The target was an HMA domain-containing protein from Cytophagales, possibly a single domain of the full protein. Its binding site combined a helical face with an adjoining stretch of beta strand, and the binder was a 118-residue nanobody.

Target sequence: METLNFKTNLRSSEAILAVTQPLNAIDHIDGWNVDTDHPDRLLTVQTTDNRIAEQVKQAVAQAGYTAELVQPDA

Starting nanobody: EVQLVESGGGLVQPGGSLTLSCAASGSSFSNNILAWYRQAPGKKRELVAGIGSDGGTYYADSVKGRFTISRDNAKNSVYLQMNSLRAEDTAVYYCAVLTSYNYAEMHWGQGTLVTVSS

Predicted starting complex, target first:
Amino acid sequence: METLNFKTNLRSSEAILAVTQPLNAIDHIDGWNVDTDHPDRLLTVQTTDNRIAEQVKQAVAQAGYTAELVQPDA
Amino acid sequence: EVQLVESGGGLVQPGGSLTLSCAASGSSFSNNILAWYRQAPGKKRELVAGIGSDGGTYYADSVKGRFTISRDNAKNSVYLQMNSLRAEDTAVYYCAVLTSYNYAEMHWGQGTLVTVSS
Repeated sequence: METLNFKTNLRSSEAILAVTQPLNAIDHIDGWNVDTDHPDRLLTVQTTDNRIAEQVKQAVAQAGYTAELVQPDA
Repeated sequence: EVQLVESGGGLVQPGGSLTLSCAASGSSFSNNILAWYRQAPGKKRELVAGIGSDGGTYYADSVKGRFTISRDNAKNSVYLQMNSLRAEDTAVYYCAVLTSYNYAEMHWGQGTLVTVSS
């Protein structure tokens, strides 16, 4: 089980609803949530396969929003 | 703990109108996103409309301008007004609660059948 974090522009219920169907279509996602109160509107994804990060970014883009994977702070 | 009961489905002619209702029991869901999904035979369940606690609404492109979602938090209820119905709107319609801590986990009702046929 791994956790991926993305910076997004998901600021509202409308935005969350727009990304719900494409995100839930991705295999290997065990759960996801959005902290709209966080300055970066963090999308957090629990997964068994961390290779899905590009699929998540594409699903969010398909809905008209943006997601950028947060790299571990090096 | 939340039980969802859909109602209002039925047989209607093309161009007709129907209002779906969904009532929650057990607990208030005023802080959750509420949605209507539908599933036609042989198809995947698809999001039709949603409404958040912030009042924000979402509609699938196939229903925009024809369907209106609303909620009544005092009655723990969500509604879908469906106008200008078409044969392709024929489906079982499901009320759903999307929980903020995990949007992959949704709570569903039993569904209500809408048939649009001449």

Residues are numbered sequentially along each chain, not by an antibody scheme. On the helical face, binder I33 lay against target S13, I16 and L17, binder L47 against target L17 and Q21, and binder Y58 against target L17 and A18, while binder D54 hydrogen-bonded to target S13. CDR3 residues Y101, N102 and Y103 met the target strand from G31 to N33. All structures and binding changes described here were computed, not measured.

## Mutant 1: D54->L/Y58->F

With D54->L/Y58->F in CDR2, predicted binding suffered relative to the starting design. Aspartate had hydrogen-bonded to the side chain and backbone of target S13, which a leucine side chain cannot do, and L54 found no lasting partner. Phenylalanine at 58 lay against target E14 instead of L17 and A18. Losing the polar anchor was a plausible cause, although the substitutions were not separated here.

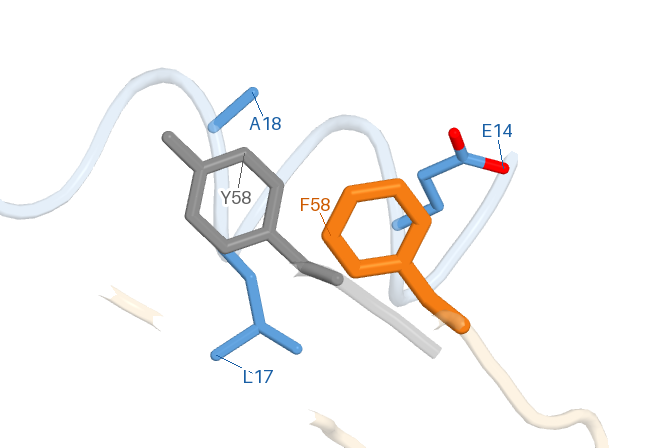
Y58->F near target E14, L17 and A18, with the old side chain in gray, the new one in orange and target residues in blue. Only one of the repeated predictions is pictured each time, with dashes for its possible hydrogen bonds; the text goes by what most predictions agree on, which may be fewer bonds.

## Mutant 2: G52->Q/M106->N

Modeling suggested that, upon G52->Q/M106->N, the binder lost much of its affinity. G52 in CDR2 had only grazed target S13, as M106 in CDR3 had target N24, yet the mutant could not be placed reliably on the target. Glutamine may have needed more room than the glycine position offered, but either substitution could have been responsible.

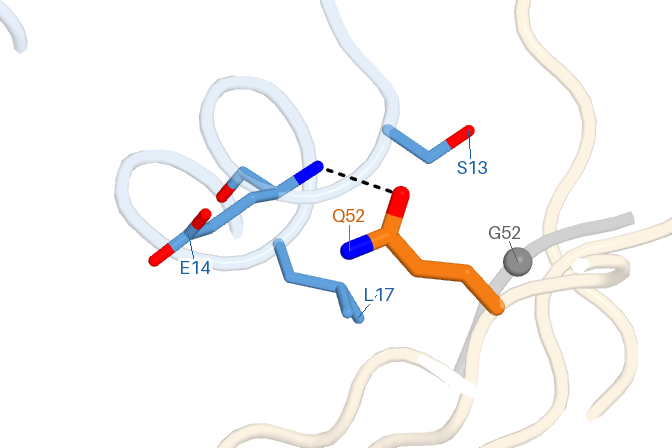
G52->Q beside target S13, E14 and L17.

## Mutant 3: Y103->W

Y103->W within CDR3 was predicted to disfavor binding. Tyrosine had rested against target I16, W32 and N33 while its backbone paired with that of W32. Tryptophan kept only a backbone hydrogen bond to target N24, and neighboring binder N102 lost its packing against target G31. The larger ring probably pushed the loop away from the strand.

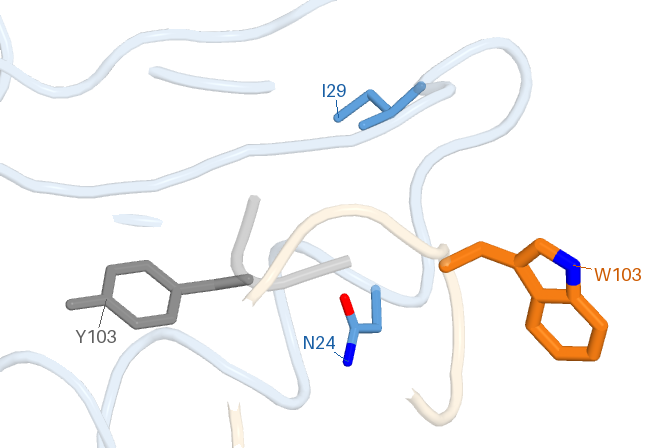
Y103->W near target N24 and I29, with the old binder overlaid on the new pose.

## Mutant 4: D54->Y

In the computational screen, D54->Y was predicted to weaken binding. The hydrogen bonds to target S13 disappeared, and tyrosine made no consistent contact in return. Binder L47 and Y103 also lost their backbone hydrogen bonds to target Q21 and N24, respectively. Together with the earlier leucine, this suggested that target S13 was best served by a short hydrogen-bond acceptor.

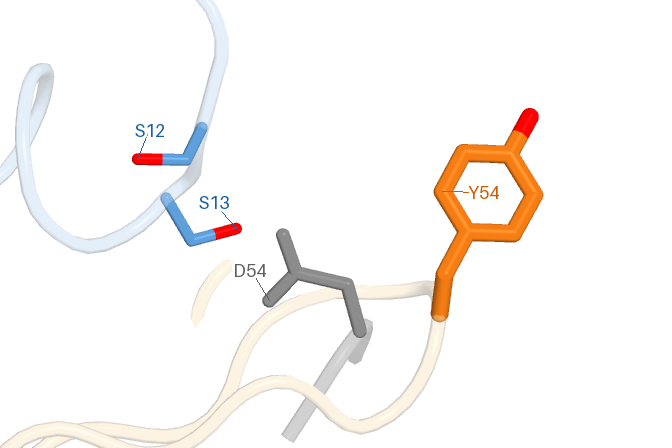
D54->Y beside target S12 and S13.

## Mutant 5: S53->H

Mutant S53->H behaved in the model as a binder roughly equivalent to the current lead, still the starting design. Serine and histidine each only brushed target S13, so this CDR2 position seemed to have spare room but little to engage. The substitution was not kept.

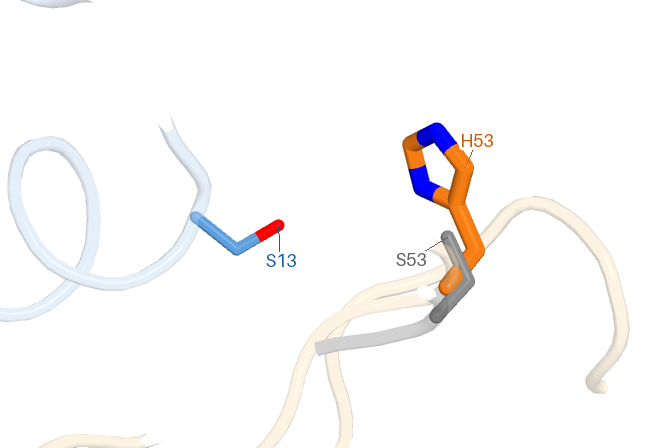
S53->H beside target S13.

## Mutant 6: Y101->S/N102->Y

Y101->S/N102->Y was expected to lower affinity sharply, and no dependable complex emerged. Binder Y101 had bonded to target N33 through its backbone, which serine could in principle preserve. Binder N102 had lain against target G31 and used its side-chain amide to bond to the backbone of target W32. That made the bulky tyrosine at 102 the likelier cause, though it was not tested alone.

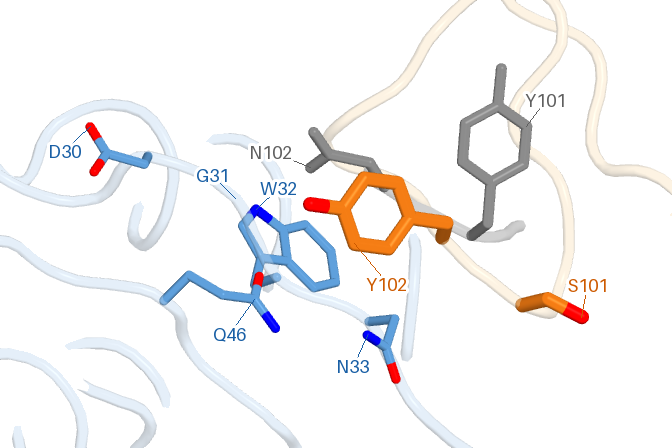
Y101->S/N102->Y with target D30, G31, W32 and N33.

## Mutant 7: G50->N

With G50->N, computed binding suffered badly. This CDR2 glycine had sat just within reach of target L17, and the mutant had no trustworthy bound arrangement. The absence of a side chain may have been what let the target helix approach so closely.

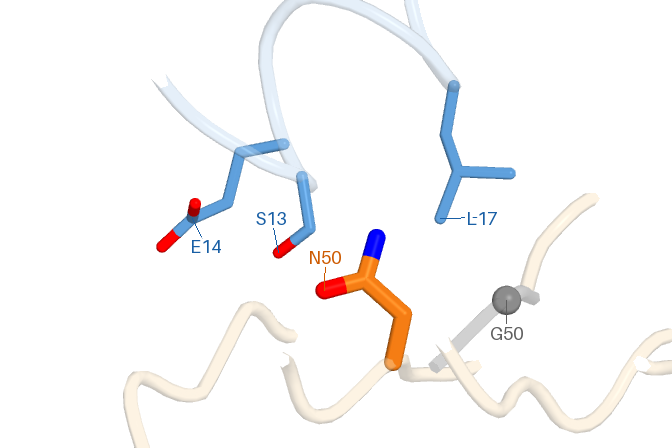
G50->N near target S13, E14 and L17.

## Mutant 8: T99->D

Modeling suggested that, upon T99->D, the binder gained affinity. Neither residue held a contact with the target, but the surrounding CDR3 changed. The backbone of binder S100 gained a hydrogen bond to target N33, and binder N102 gained one to the backbone of target D30, while binder Y103 gave up its bond to target N24. Aspartate may have favored a loop shape better matched to the strand. This mutant became the current lead.

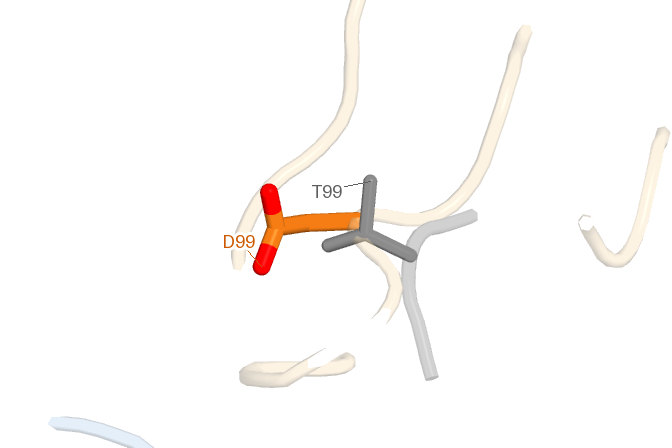
T99->D, with no target residue near enough to be drawn.

## Mutant 9: G52->A/S53->P

G52->A/S53->P within CDR2 strongly disfavored binding in the model. Alanine pressed against target S13, proline lost the faint contact that serine had made there, and binder D54 no longer bonded to the S13 backbone. Either the added methyl group or proline's restricted backbone could have disturbed that bond, and the new packing apparently did not compensate.

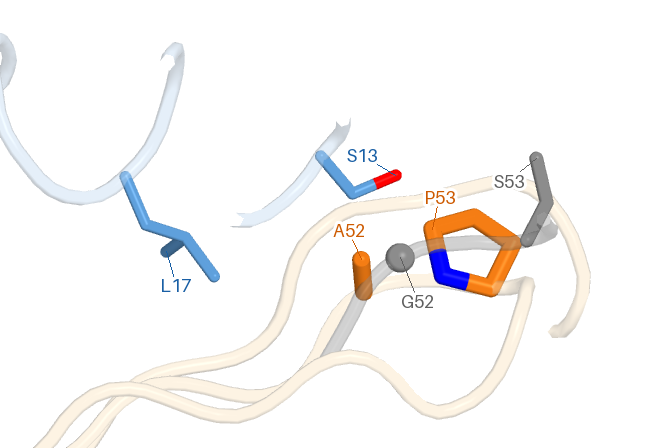
G52->A/S53->P near target S13 and L17.

## Mutant 10: Y101->H

Y101->H was predicted to leave binding essentially unchanged. Histidine preserved the hydrogen bond to target N33, which came from the binder's backbone and so probably depended little on which ring was attached. The current lead kept its tyrosine.

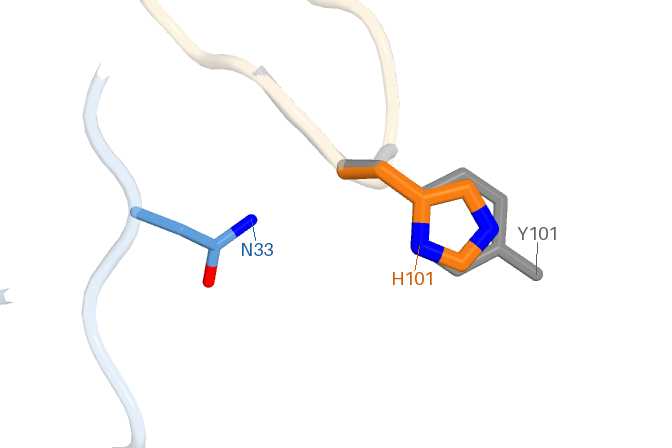
Y101->H beside target N33.

## Mutant 11: Y58->W

Mutant Y58->W was modeled as binding about as well as the current lead. In that design tyrosine covered target E14, L17 and A18, and tryptophan covered the same patch. Either flat ring seemed adequate for this part of the helix, and the substitution was not carried forward.

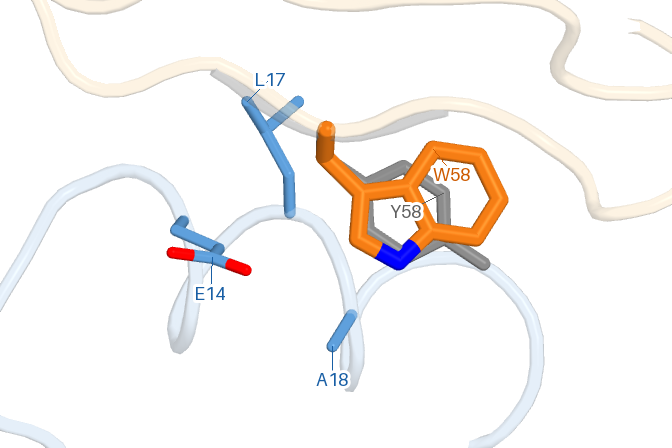
Y58->W with target E14, L17 and A18.

## Mutant 12: G50->P/S53->Q

G50->P/S53->Q was expected to lower affinity greatly. Proline made contact with target S13 and L17, while glutamine only skimmed target T36. Despite some added packing elsewhere, binder L47 lost its hold on target Q21 and binder D54 its bond to the backbone of target S13. Since position 53 had tolerated histidine, filling the space at 50 was the more probable cause.

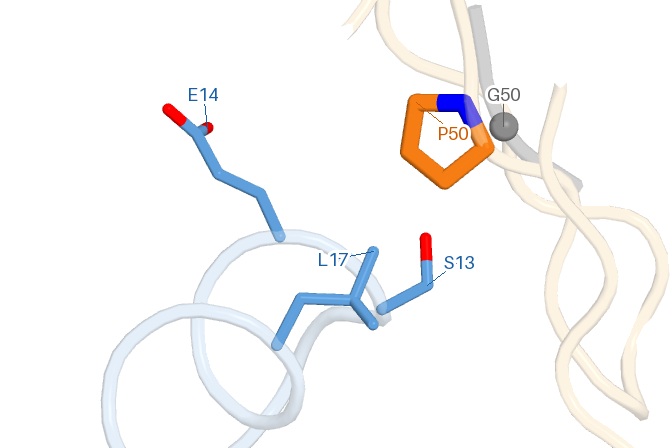
G50->P near target S13, E14 and L17, with the old binder overlaid on the new pose.

## Mutant 13: G50->V

With G50->V, predicted binding fell steeply, and the model found no convincing placement for the binder. A hydrophobic side chain might have seemed a natural partner for target L17, but valine failed as polar asparagine had. Lack of space was an explanation that fitted every replacement at 50.

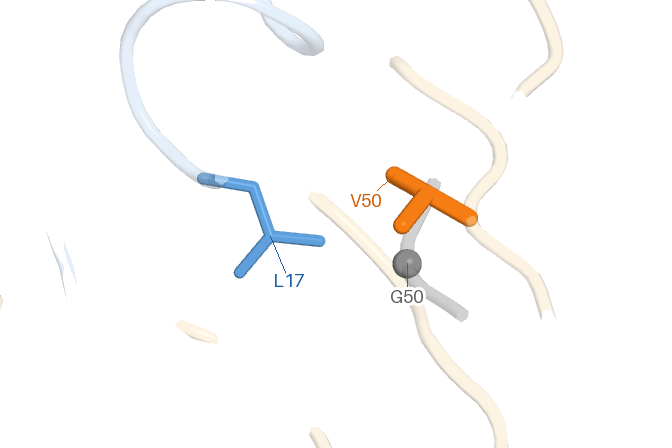
G50->V beside target L17.

## Mutant 14: A104->P

Modeling suggested that, upon A104->P, the binder lost a great deal of affinity. Alanine had made only glancing contact with target N24, G31 and W32, yet no reliable complex remained. Proline lacks an amide hydrogen and constrains the preceding residue, so it may have upset the backbone pairing of binder Y103 with target W32.

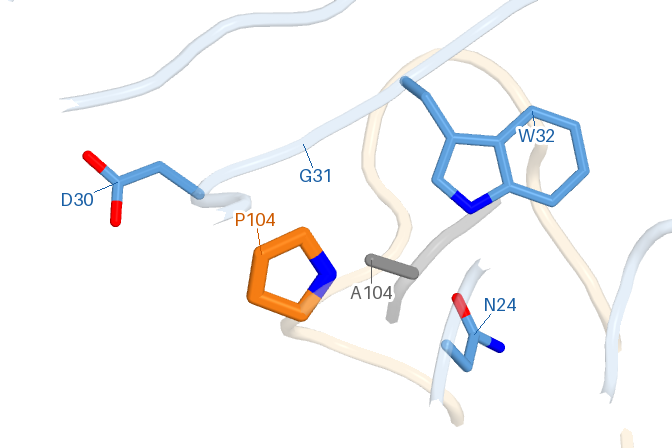
A104->P overlaid on the earlier design's pose, near target N24, D30, G31 and W32.

## Mutant 15: Y103->L/M106->L

Y103->L/M106->L within CDR3 was predicted to favor binding. Leucine at 103 no longer reached target I16, but it kept the packing against target W32 and N33 and the backbone pairing with W32. Leucine at 106 lightly touched target N24, whereas methionine had also grazed target T20. No contact was gained to explain the result, and neither substitution could be credited alone, although more compact side chains may have let the loop settle more easily. Both joined T99->D in the current lead.

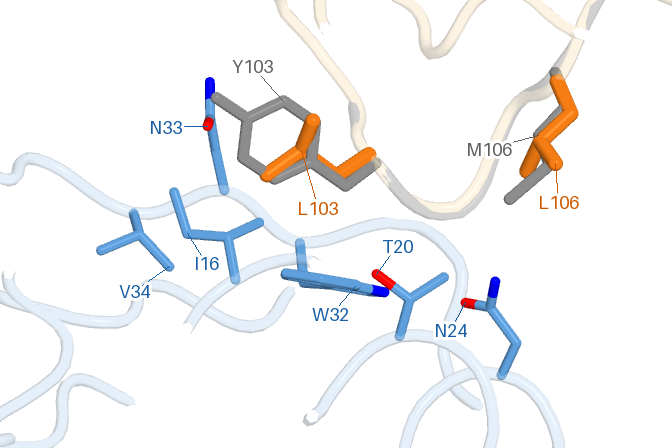
Y103->L/M106->L with target I16, T20, N24, W32, N33 and V34.

## Mutant 16: F29->I

In the computational screen, F29->I in CDR1 was predicted to strengthen binding. Neither side chain engaged the target in a sustained way, so the contacts offered no explanation. An effect on the nanobody's own packing was possible. The substitution was added to the current lead.

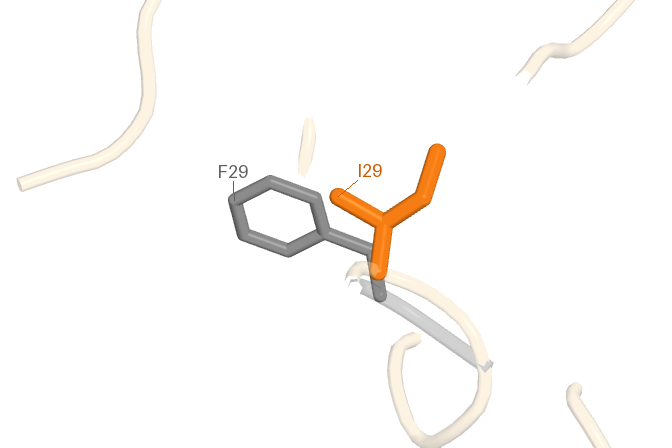
F29->I in the binder, with no target residue close enough to show.

## Mutant 17: L103->Y/A104->P

Mutant L103->Y/A104->P behaved in the model as a severely compromised binder, with no credible bound structure. In the current lead, L103 had paired with target W32, with A104 at the edge of the interface. Tyrosine had supported that pairing in earlier designs, whereas proline had already failed alone, which pointed to the proline.

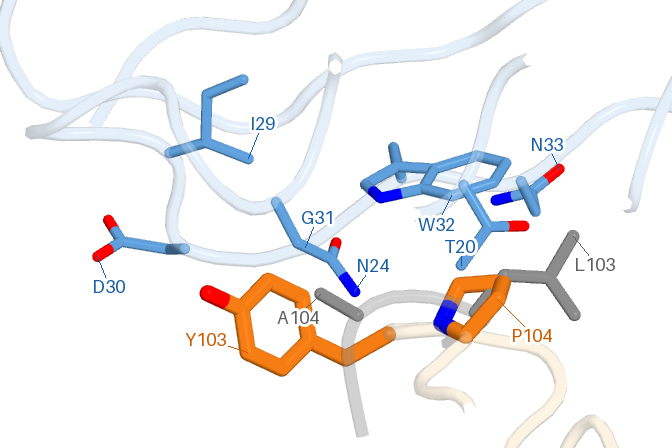
L103->Y/A104->P near target T20, N24 and I29 through N33.

## Mutant 18: T57->Y/L103->W

T57->Y/L103->W was expected to lower affinity by a wide margin. Binder position 57 remained in marginal contact with target E14. Tryptophan kept the backbone pairing this time and extended the packing to target I16 and V34. However, the hydrogen bonds from binder S100 to target N33 and from binder N102 to target D30 were lost. As in the earlier tryptophan mutant, bulk at 103 may have disturbed the loop's fit, though a contribution from T57->Y could not be excluded.

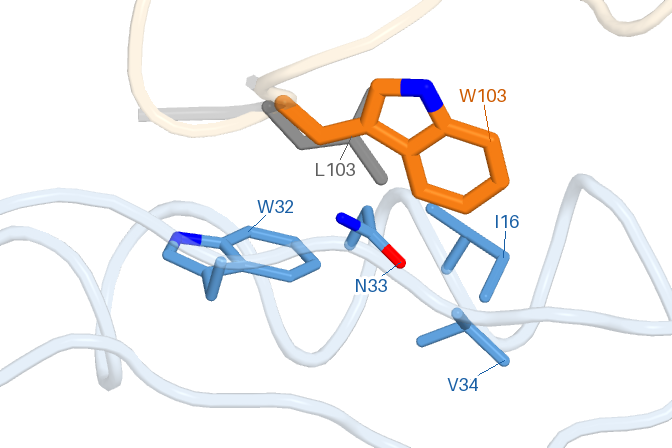
L103->W with target I16, W32, N33 and V34.

## The best design and what the predictions favored

The best design was mutant 16, carrying F29->I/T99->D/Y103->L/M106->L. It was predicted to bind far better than the starting nanobody, and its interface was modeled with confidence.

Final sequence: EVQLVESGGGLVQPGGSLTLSCAASGSSISNNILAWYRQAPGKKRELVAGIGSDGGTYYADSVKGRFTISRDNAKNSVYLQMNSLRAEDTAVYYCAVLDSYNLAELHWGQGTLVTVSS

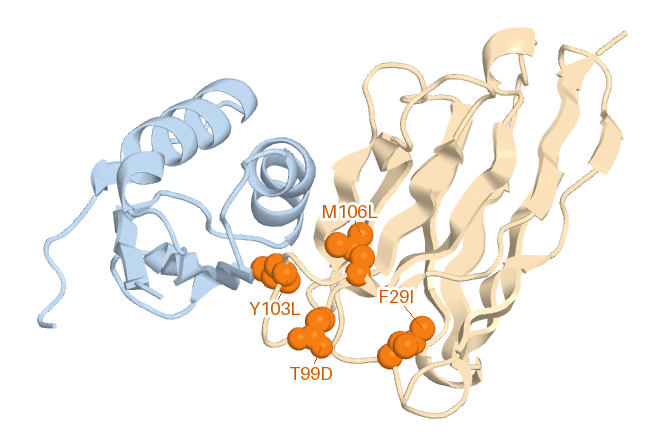
The final complex, with the target in pale blue, the binder in pale orange and side chains that differ from the start as orange spheres.

At the target helix, the predictions favored a close approach with a polar anchor: glycine at binder position 50 opposite target L17, and aspartate at 54 bonded to target S13. Tyrosine or tryptophan at 58 covered target L17 and A18. Binder I33 and L47 also supported this face but were never varied. Glycine was the safest choice at 52, although its replacements were only tested alongside other substitutions.

At the target strand, the predictions favored a CDR3 shaped to hydrogen-bond with target D30, W32 and N33, through the backbones of binder residues 100, 101 and 103 and the asparagine side chain at 102. Leucine at 103, together with leucine at 106, served best, while binder D99 and I29 helped without steady contacts of their own. Positions 53 and 101 tolerated histidine. The predictions argued against side chains at 50, large hydrophobic or aromatic residues at 54, tryptophan at 103 and proline at 104. Extra packing repeatedly failed to pay when it came at the expense of hydrogen bonds to the helix or strand.